Biochemist: We have an antibody Fv and its target, a nitrite reductase from Planctomycetia, possibly just one domain.

Target: MSDFQSVAKAGDIPEGQGRCFPVNGTMVGVFQHQGEYFAINDFCPHMGASLSEGPVADDGSVMCPWHAWCFSIKDGKWLDNSNSGIKTPTYEVRLEGEQIQVCVPPPDTPAQSEDSGDDSSDEGATEVSDES

Starting design: VH: EVQLQQSGPELVQPGASVKISCKTSGYSITSGLIHWVKQSHGKSLEWIGGIRPNFGYTSYKQSFKDKATLTVDKSSSTAYMELNSLTSEDSAVYYCATMDLEYWGQGTLVTVSA VL: DILLTQSPAILSVSPGERVSFSCRASQSVRDFLHWFQQRINGSPRLLIEYATTRVSGIPSRFSGSGSGTDFTLTINSVESEDIADYYCQQSYYTPPTFGSGTKLEIK

Modelled complex:
């Protein structure tokens, strides 16, 4: 069920900051930037650090607190290499009255694409099969 | 075009300090990670540290934490590395690099006289 | 820190030969392994990023393969301009580290 869930009230997430919330079995980082709210998966795709604990810059980037990788809070892209396909998932977020609400699809949504391996943590080669 | 222009070679006495500059152009210095790398004669490359001006963030390899200080002057688009308490082991070519190590400066030779 | 072991230290080949450079990591770096060329008196030049992706402007005779701990750079048909030192570098762990290098010589 992919309905919007309330995570916080307006003002609970100060401008230029993020907070993490469990939503539908996923830890979600919710950020306020220039009066708008954005939601990304809170786990840095590098080694799983909490992105909402990292600093946010005026351009809408967040820096991972462990290894300083930078991601866009808007589209989740890894900003240090534009040629990489590395990104963090993003989620819809809205402000309804004073409620900040996030929509997180169930984990079994077609994310089970053509991954051919059982052991996935060691198979960065799966992404490089794009023959880049 | 991204370009990194480093200051010229330095000949210094043991115990002195040196400050190497790296002037950037063709990209925003405030959004990029600037790396510094050491290459001693006949040896491989060794990462010293990096700086992200937008975040006030610096990171150093442990062995360089007391040796190097990284700064940026945003108004001149210039990154700096200061090396202190120089010894002969600090004699090397020092590089700045950015864009995930795709673009490199020309290198700055530092020679610490005995 | 992640140790990158390059072998051999020196490769000596004739023009037109196929050559391979080996890099082994002390633990998995996934595909965060990159290859650099450094000609005498030159700065490092990025050739291959993320194990297999050739950087724009790099000749097609260069290719990379591997993942995890074992990586290979291959020059399909060596040219005289390829005389240089070659380094692997990992960016998965902090600090980023470089291999000890392999010198390519042309007979």

How does it sit?

Structural biologist: All structures and binding effects here are model predictions, not experimental findings. Numbering is sequential along each chain; binder residues carry HC (heavy chain) or LC (light chain), and the rest are the target's. CDR-H2 lies against the strands bearing Met63, Ala68 and Cys70, with HC Arg52 forming a salt bridge to Asp80. The light chain covers His46, Met47, Trp69 and Trp78.

Biochemist: What does LC Thr94 to Tyr do? This CDR-L3 threonine only grazes His67.

Structural biologist: Predicted affinity rises sharply, making this the incumbent. Tyrosine packs against His46 and His67 and hydrogen-bonds to the His67 backbone, probably thanks to its longer reach. The pose also shifts, bringing CDR-H3 against Trp78, Asp80 and Asn81.

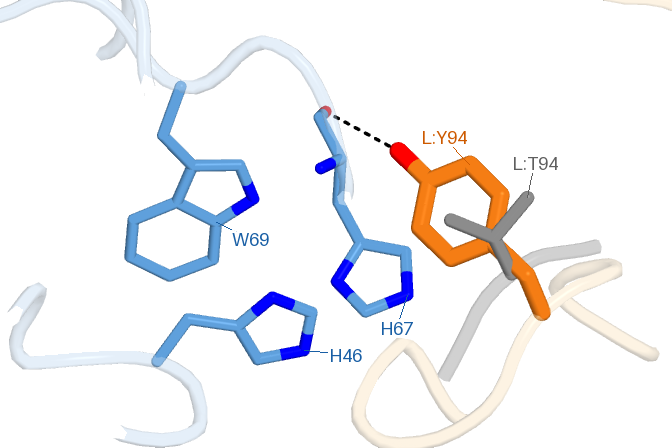
LC Thr94 to Tyr near His46, His67 and Trp69, with the old side chain gray, the new orange and target residues blue. Only one of the repeated predictions is pictured each time, with dashes for its possible hydrogen bonds; only those that persist from model to model count as bonds in the text.

Biochemist: Suppose LC Tyr94 to Thr comes with HC Met99 to Gly and HC Asp100 to Glu. The methionine lies against Asp80, Asn81 and Ser82; the aspartate touches Trp78 and hydrogen-bonds to Asp80 and Asn81.

Structural biologist: The calculation strongly disfavors that. The pose moves and all three positions lose most or all of their contact, so the blame cannot be apportioned.

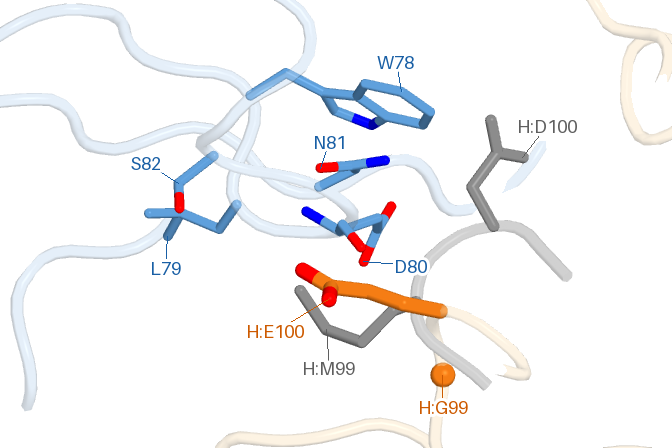
HC Asp100 to Glu and HC Met99 to Gly near Trp78, Asp80 and Asn81.

Biochemist: And HC Asn54 to Val, HC Tyr57 to Val and LC Tyr92 to Phe? Respectively, they brush Ala57, Asp59 and Ser61, rest on Met63 and Ala68, and contact His46 and Met47.

Structural biologist: The predicted effect is strongly negative. No reliable binding arrangement emerges, leaving the cause open.

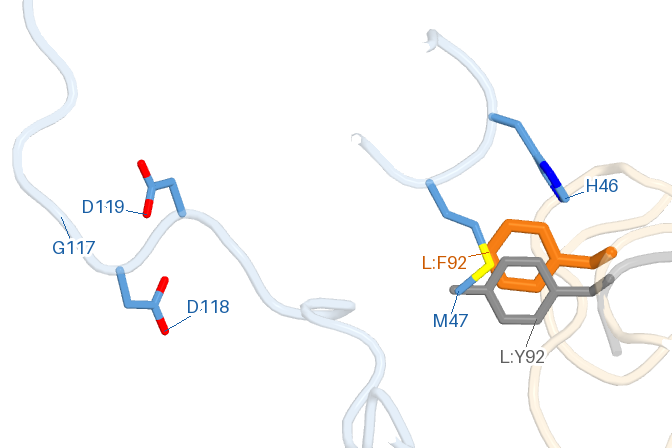
LC Tyr92 to Phe near His46 and Met47.

Biochemist: What about HC Tyr57 to His alone, over Met63 and Ala68?

Structural biologist: Predicted affinity falls steeply, and the placement becomes uncertain. A smaller, more polar ring may cover that nonpolar patch poorly.

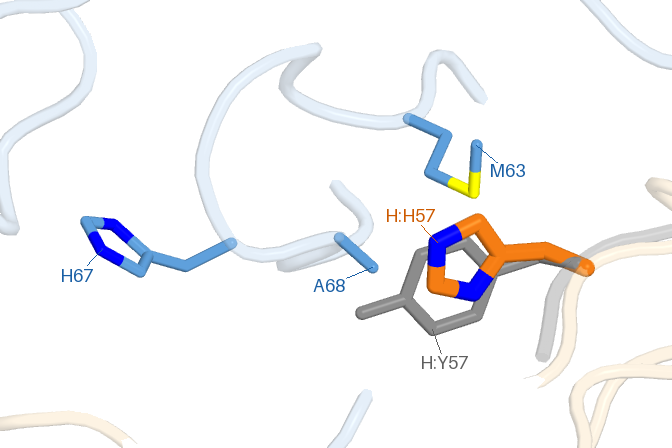
HC Tyr57 to His near Met63, His67 and Ala68.

Biochemist: Take HC Phe55 to Tyr, LC Glu49 to Asp and LC Ser56 to Arg. The phenylalanine nestles among Pro55, Val56, Ala57, Ser61, Met63 and Cys70, the glutamate hydrogen-bonds to Asn81, and the serine skims Asn83.

Structural biologist: This step is predicted to destabilize the complex greatly. The tyrosine adds hydrogen bonding to Ser61 and the other two keep their contacts, though LC Tyr93 leaves Met47. The contacts hardly explain so large a drop.

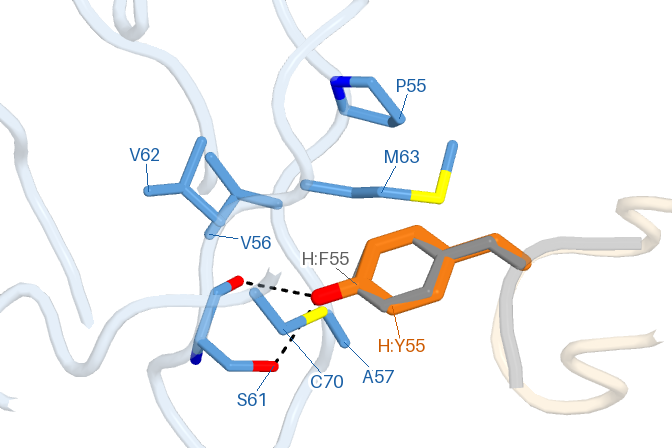
HC Phe55 to Tyr amid Pro55, Val56, Ala57, Ser61, Met63 and Cys70.

Biochemist: How about LC Tyr50 to Phe, against Trp78 and Ile86, with LC Tyr94 to Val, at His46 and His67?

Structural biologist: Predicted affinity falls. Phenylalanine keeps both partners, but valine retains only packing on His67, and HC Asp100 stops packing against Asn81. The shorter side chain at LC 94 is the likelier cause, though it isn't isolated.

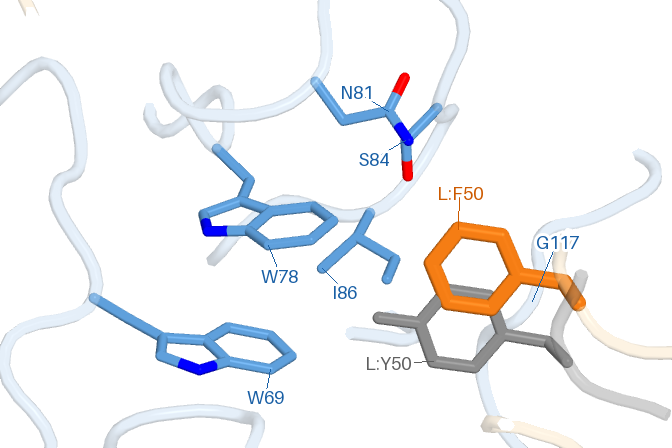
LC Tyr50 to Phe near Trp78 and Ile86.

Biochemist: In CDR-L1, LC Asp31 has no stable partner, while LC Phe32 leans on His46 and Trp69. What of LC Asp31 to Leu with LC Phe32 to Arg?

Structural biologist: The pair is heavily disfavored by the calculation and yields no dependable pose. Replacing aromatic packing with a charge may be responsible.

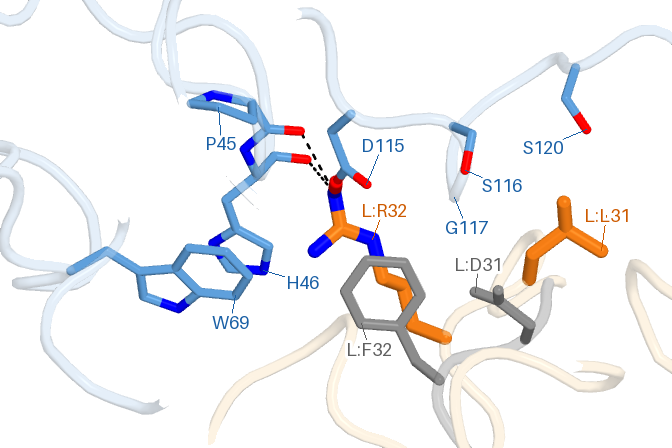
LC Phe32 to Arg and LC Asp31 to Leu near Pro45, His46 and Trp69.

Biochemist: And LC Phe32 to Ser, at that same spot, with HC Asn54 to Val, beside Asp59?

Structural biologist: Predicted affinity drops sharply, again with uncertain docking. Both steps removing this ring fare badly, which suggests it matters, but each includes another change.

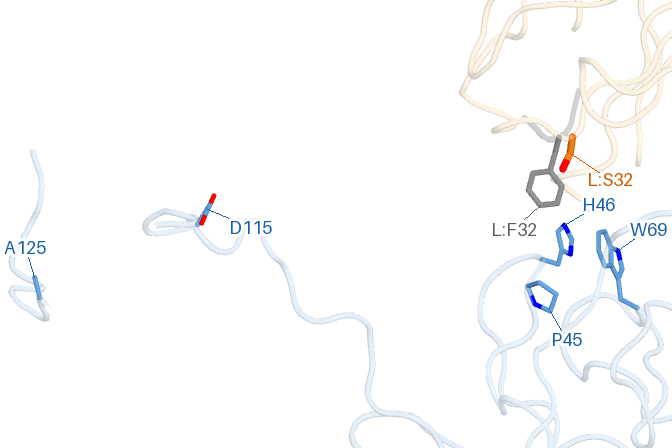
LC Phe32 to Ser near Pro45, His46 and Trp69.

Biochemist: Consider HC Arg52 to Asn, HC Met99 to Asn and LC Arg30 to Tyr. Besides bridging to Asp80, HC Arg52 touches Met63 and Cys70 and bonds to the Ala68 backbone. The methionine adjoins Asp80 through Ser82; LC Arg30 touches Asp118.

Structural biologist: The computed effect is severely negative, with no trustworthy pose. Asparagine lacks the length and charge for that salt bridge, one plausible cause among several.

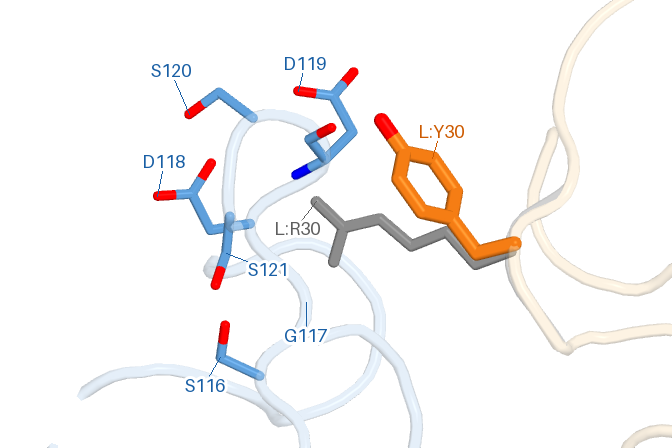
LC Arg30 to Tyr near Asp118 and Asp119, with the variant laid onto the earlier design's pose.

Biochemist: HC Thr30, in CDR-H1, makes no lasting target contact. What happens with HC Thr30 to Ala?

Structural biologist: It is predicted to destabilize the complex greatly, and the model cannot place the binder with confidence. Target contacts offer no explanation.

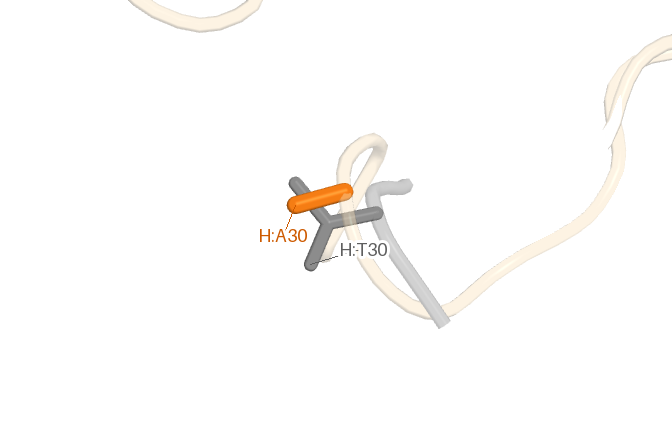
HC Thr30 to Ala, with no target residue close enough to draw.

Biochemist: What about HC Tyr57 to Met, over Met63 and Ala68, with HC Asp100 to Trp and LC Tyr50 to Trp, both against Trp78?

Structural biologist: Predicted affinity plunges, and no convincing pose forms. Two indoles might crowd Trp78, although losing the HC Tyr57 ring could suffice.

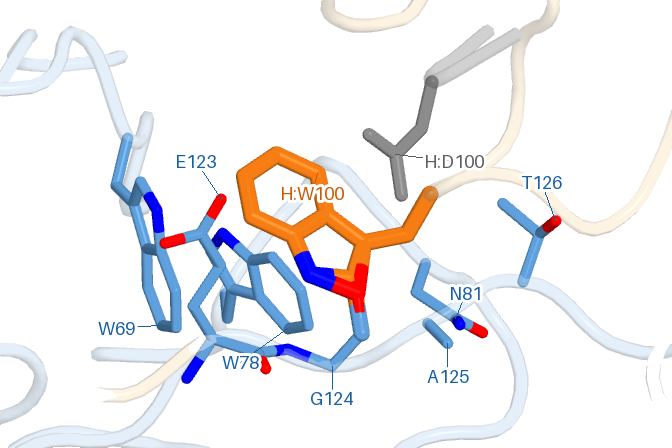
HC Asp100 to Trp near Trp69, Trp78 and Asn81.

Biochemist: In CDR-H3, HC Met99 lies along Asp80 through Ser82, and HC Glu102 hydrogen-bonds to Asn83. How does HC Met99 to Gly fare with HC Glu102 to Leu?

Structural biologist: The calculation favors it, and it becomes the incumbent. Glycine only brushes Asp80, and leucine has no steady partner. The pose shifts, and HC Leu33 replaces HC Asp100 in backbone hydrogen bonding to Asp80. Less bulk or less negative charge may help that loop settle. The glycine also appeared in a disfavored step, so credit stays with the pair.

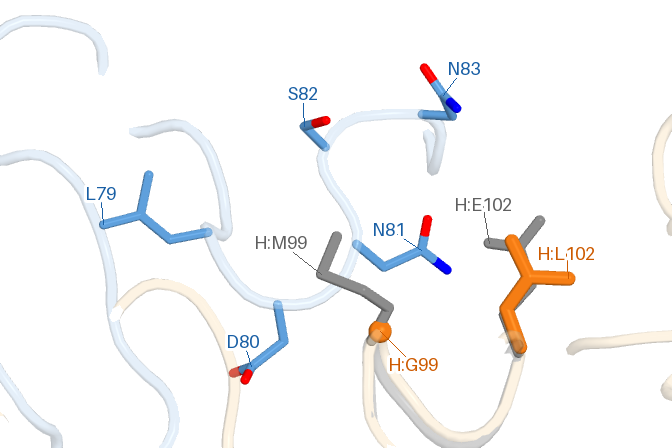
HC Met99 to Gly and HC Glu102 to Leu near Asp80, Asn81, Ser82 and Asn83.

Biochemist: And HC Asp100 to Glu by itself? The aspartate now touches Trp78 and hydrogen-bonds to Asn81.

Structural biologist: The predicted effect is negative. Glutamate still packs there but loses the hydrogen bond, and HC Leu33 loses its bond to Asp80. The extra methylene brings the carboxylate near Asp80, probably causing repulsion.

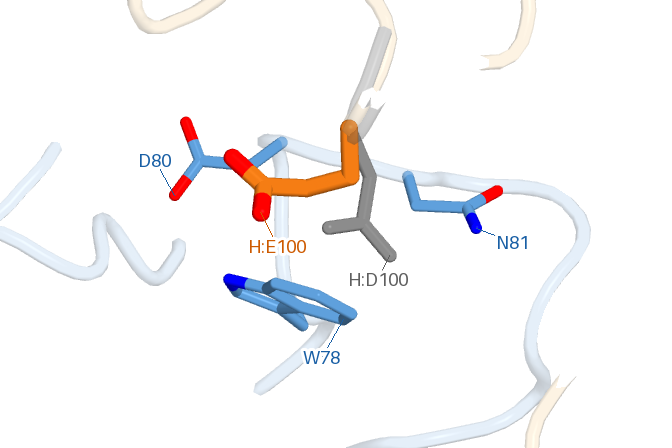
HC Asp100 to Glu near Trp78, Asp80 and Asn81.

Biochemist: What does HC Tyr57 to Arg do on the Met63 and Ala68 patch?

Structural biologist: Computed affinity falls a long way. Arginine keeps only Met63, while LC Phe32 and LC Ser91 lose contact with His46. As with histidine, the patch seems to prefer tyrosine's broad ring.

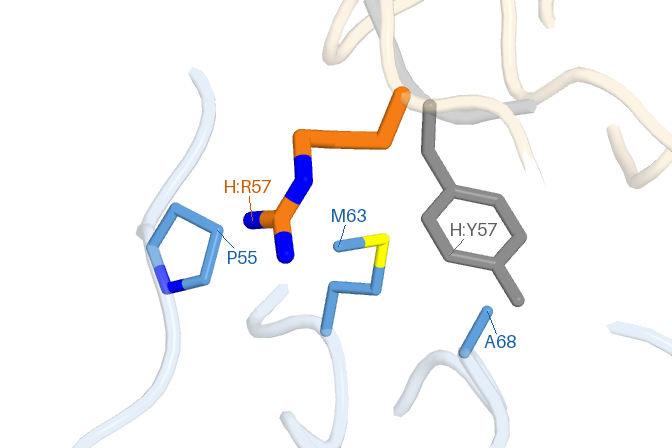
HC Tyr57 to Arg near Pro55, Met63 and Ala68.

Biochemist: Take HC Pro53 to Ala, HC Asn54 to Lys and LC Val55 to Leu. Only the asparagine reaches the target, grazing Ala57 and Asp59.

Structural biologist: Together they are predicted to stabilize the complex, giving a new incumbent. Lysine packs against Ala57, forms a salt bridge with Asp59 and hydrogen-bonds to Ser61, though the HC Leu33 bond to Asp80 disappears. Its reach and charge probably help, but the other changes, still without steady contacts, could contribute indirectly.

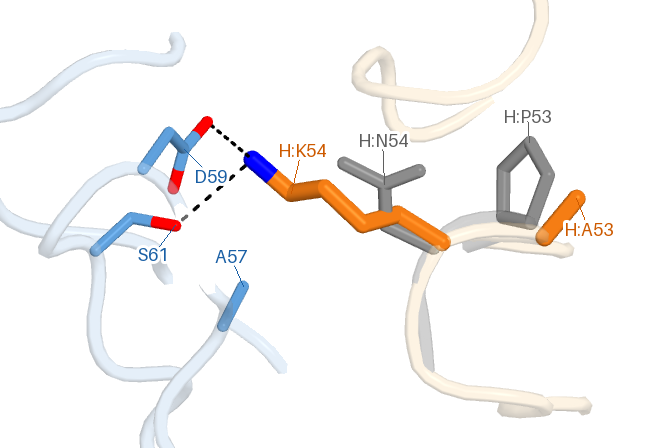
HC Asn54 to Lys and HC Pro53 to Ala near Ala57, Asp59 and Ser61, with the old binder laid onto the new pose.

Biochemist: Which design is best overall?

Structural biologist: That one, carrying LC Leu55 and Tyr94 with HC Ala53, Lys54, Gly99 and Leu102. Its predicted affinity is far above the start's, with moderate confidence in the interface.

Final design: VH: EVQLQQSGPELVQPGASVKISCKTSGYSITSGLIHWVKQSHGKSLEWIGGIRAKFGYTSYKQSFKDKATLTVDKSSSTAYMELNSLTSEDSAVYYCATGDLLYWGQGTLVTVSA VL: DILLTQSPAILSVSPGERVSFSCRASQSVRDFLHWFQQRINGSPRLLIEYATTRLSGIPSRFSGSGSGTDFTLTINSVESEDIADYYCQQSYYYPPTFGSGTKLEIK

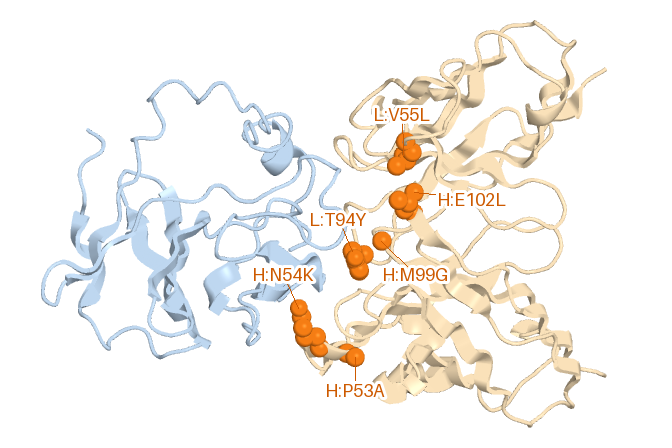
The final complex, target pale blue and binder pale orange, with side chains that differ from the start as orange spheres.

Biochemist: So what does this target want?

Structural biologist: The predictions favor tyrosine at LC 94 against His46 and His67, tyrosine at HC 57 over Met63 and Ala68, and a short aspartate at HC 100 beside Asn81. Evidence from combined changes supports HC Arg52 and HC Lys54 facing Asp80 and Asp59, HC Gly99 paired with HC Leu102, and keeping the rings of HC Phe55, LC Phe32, LC Tyr50 and LC Tyr92. The predictions argue against shortening LC Tyr94, putting histidine or arginine at HC 57, extending negative charge toward Asp80, or assuming that a residue without target contacts, such as HC Thr30, is free to change.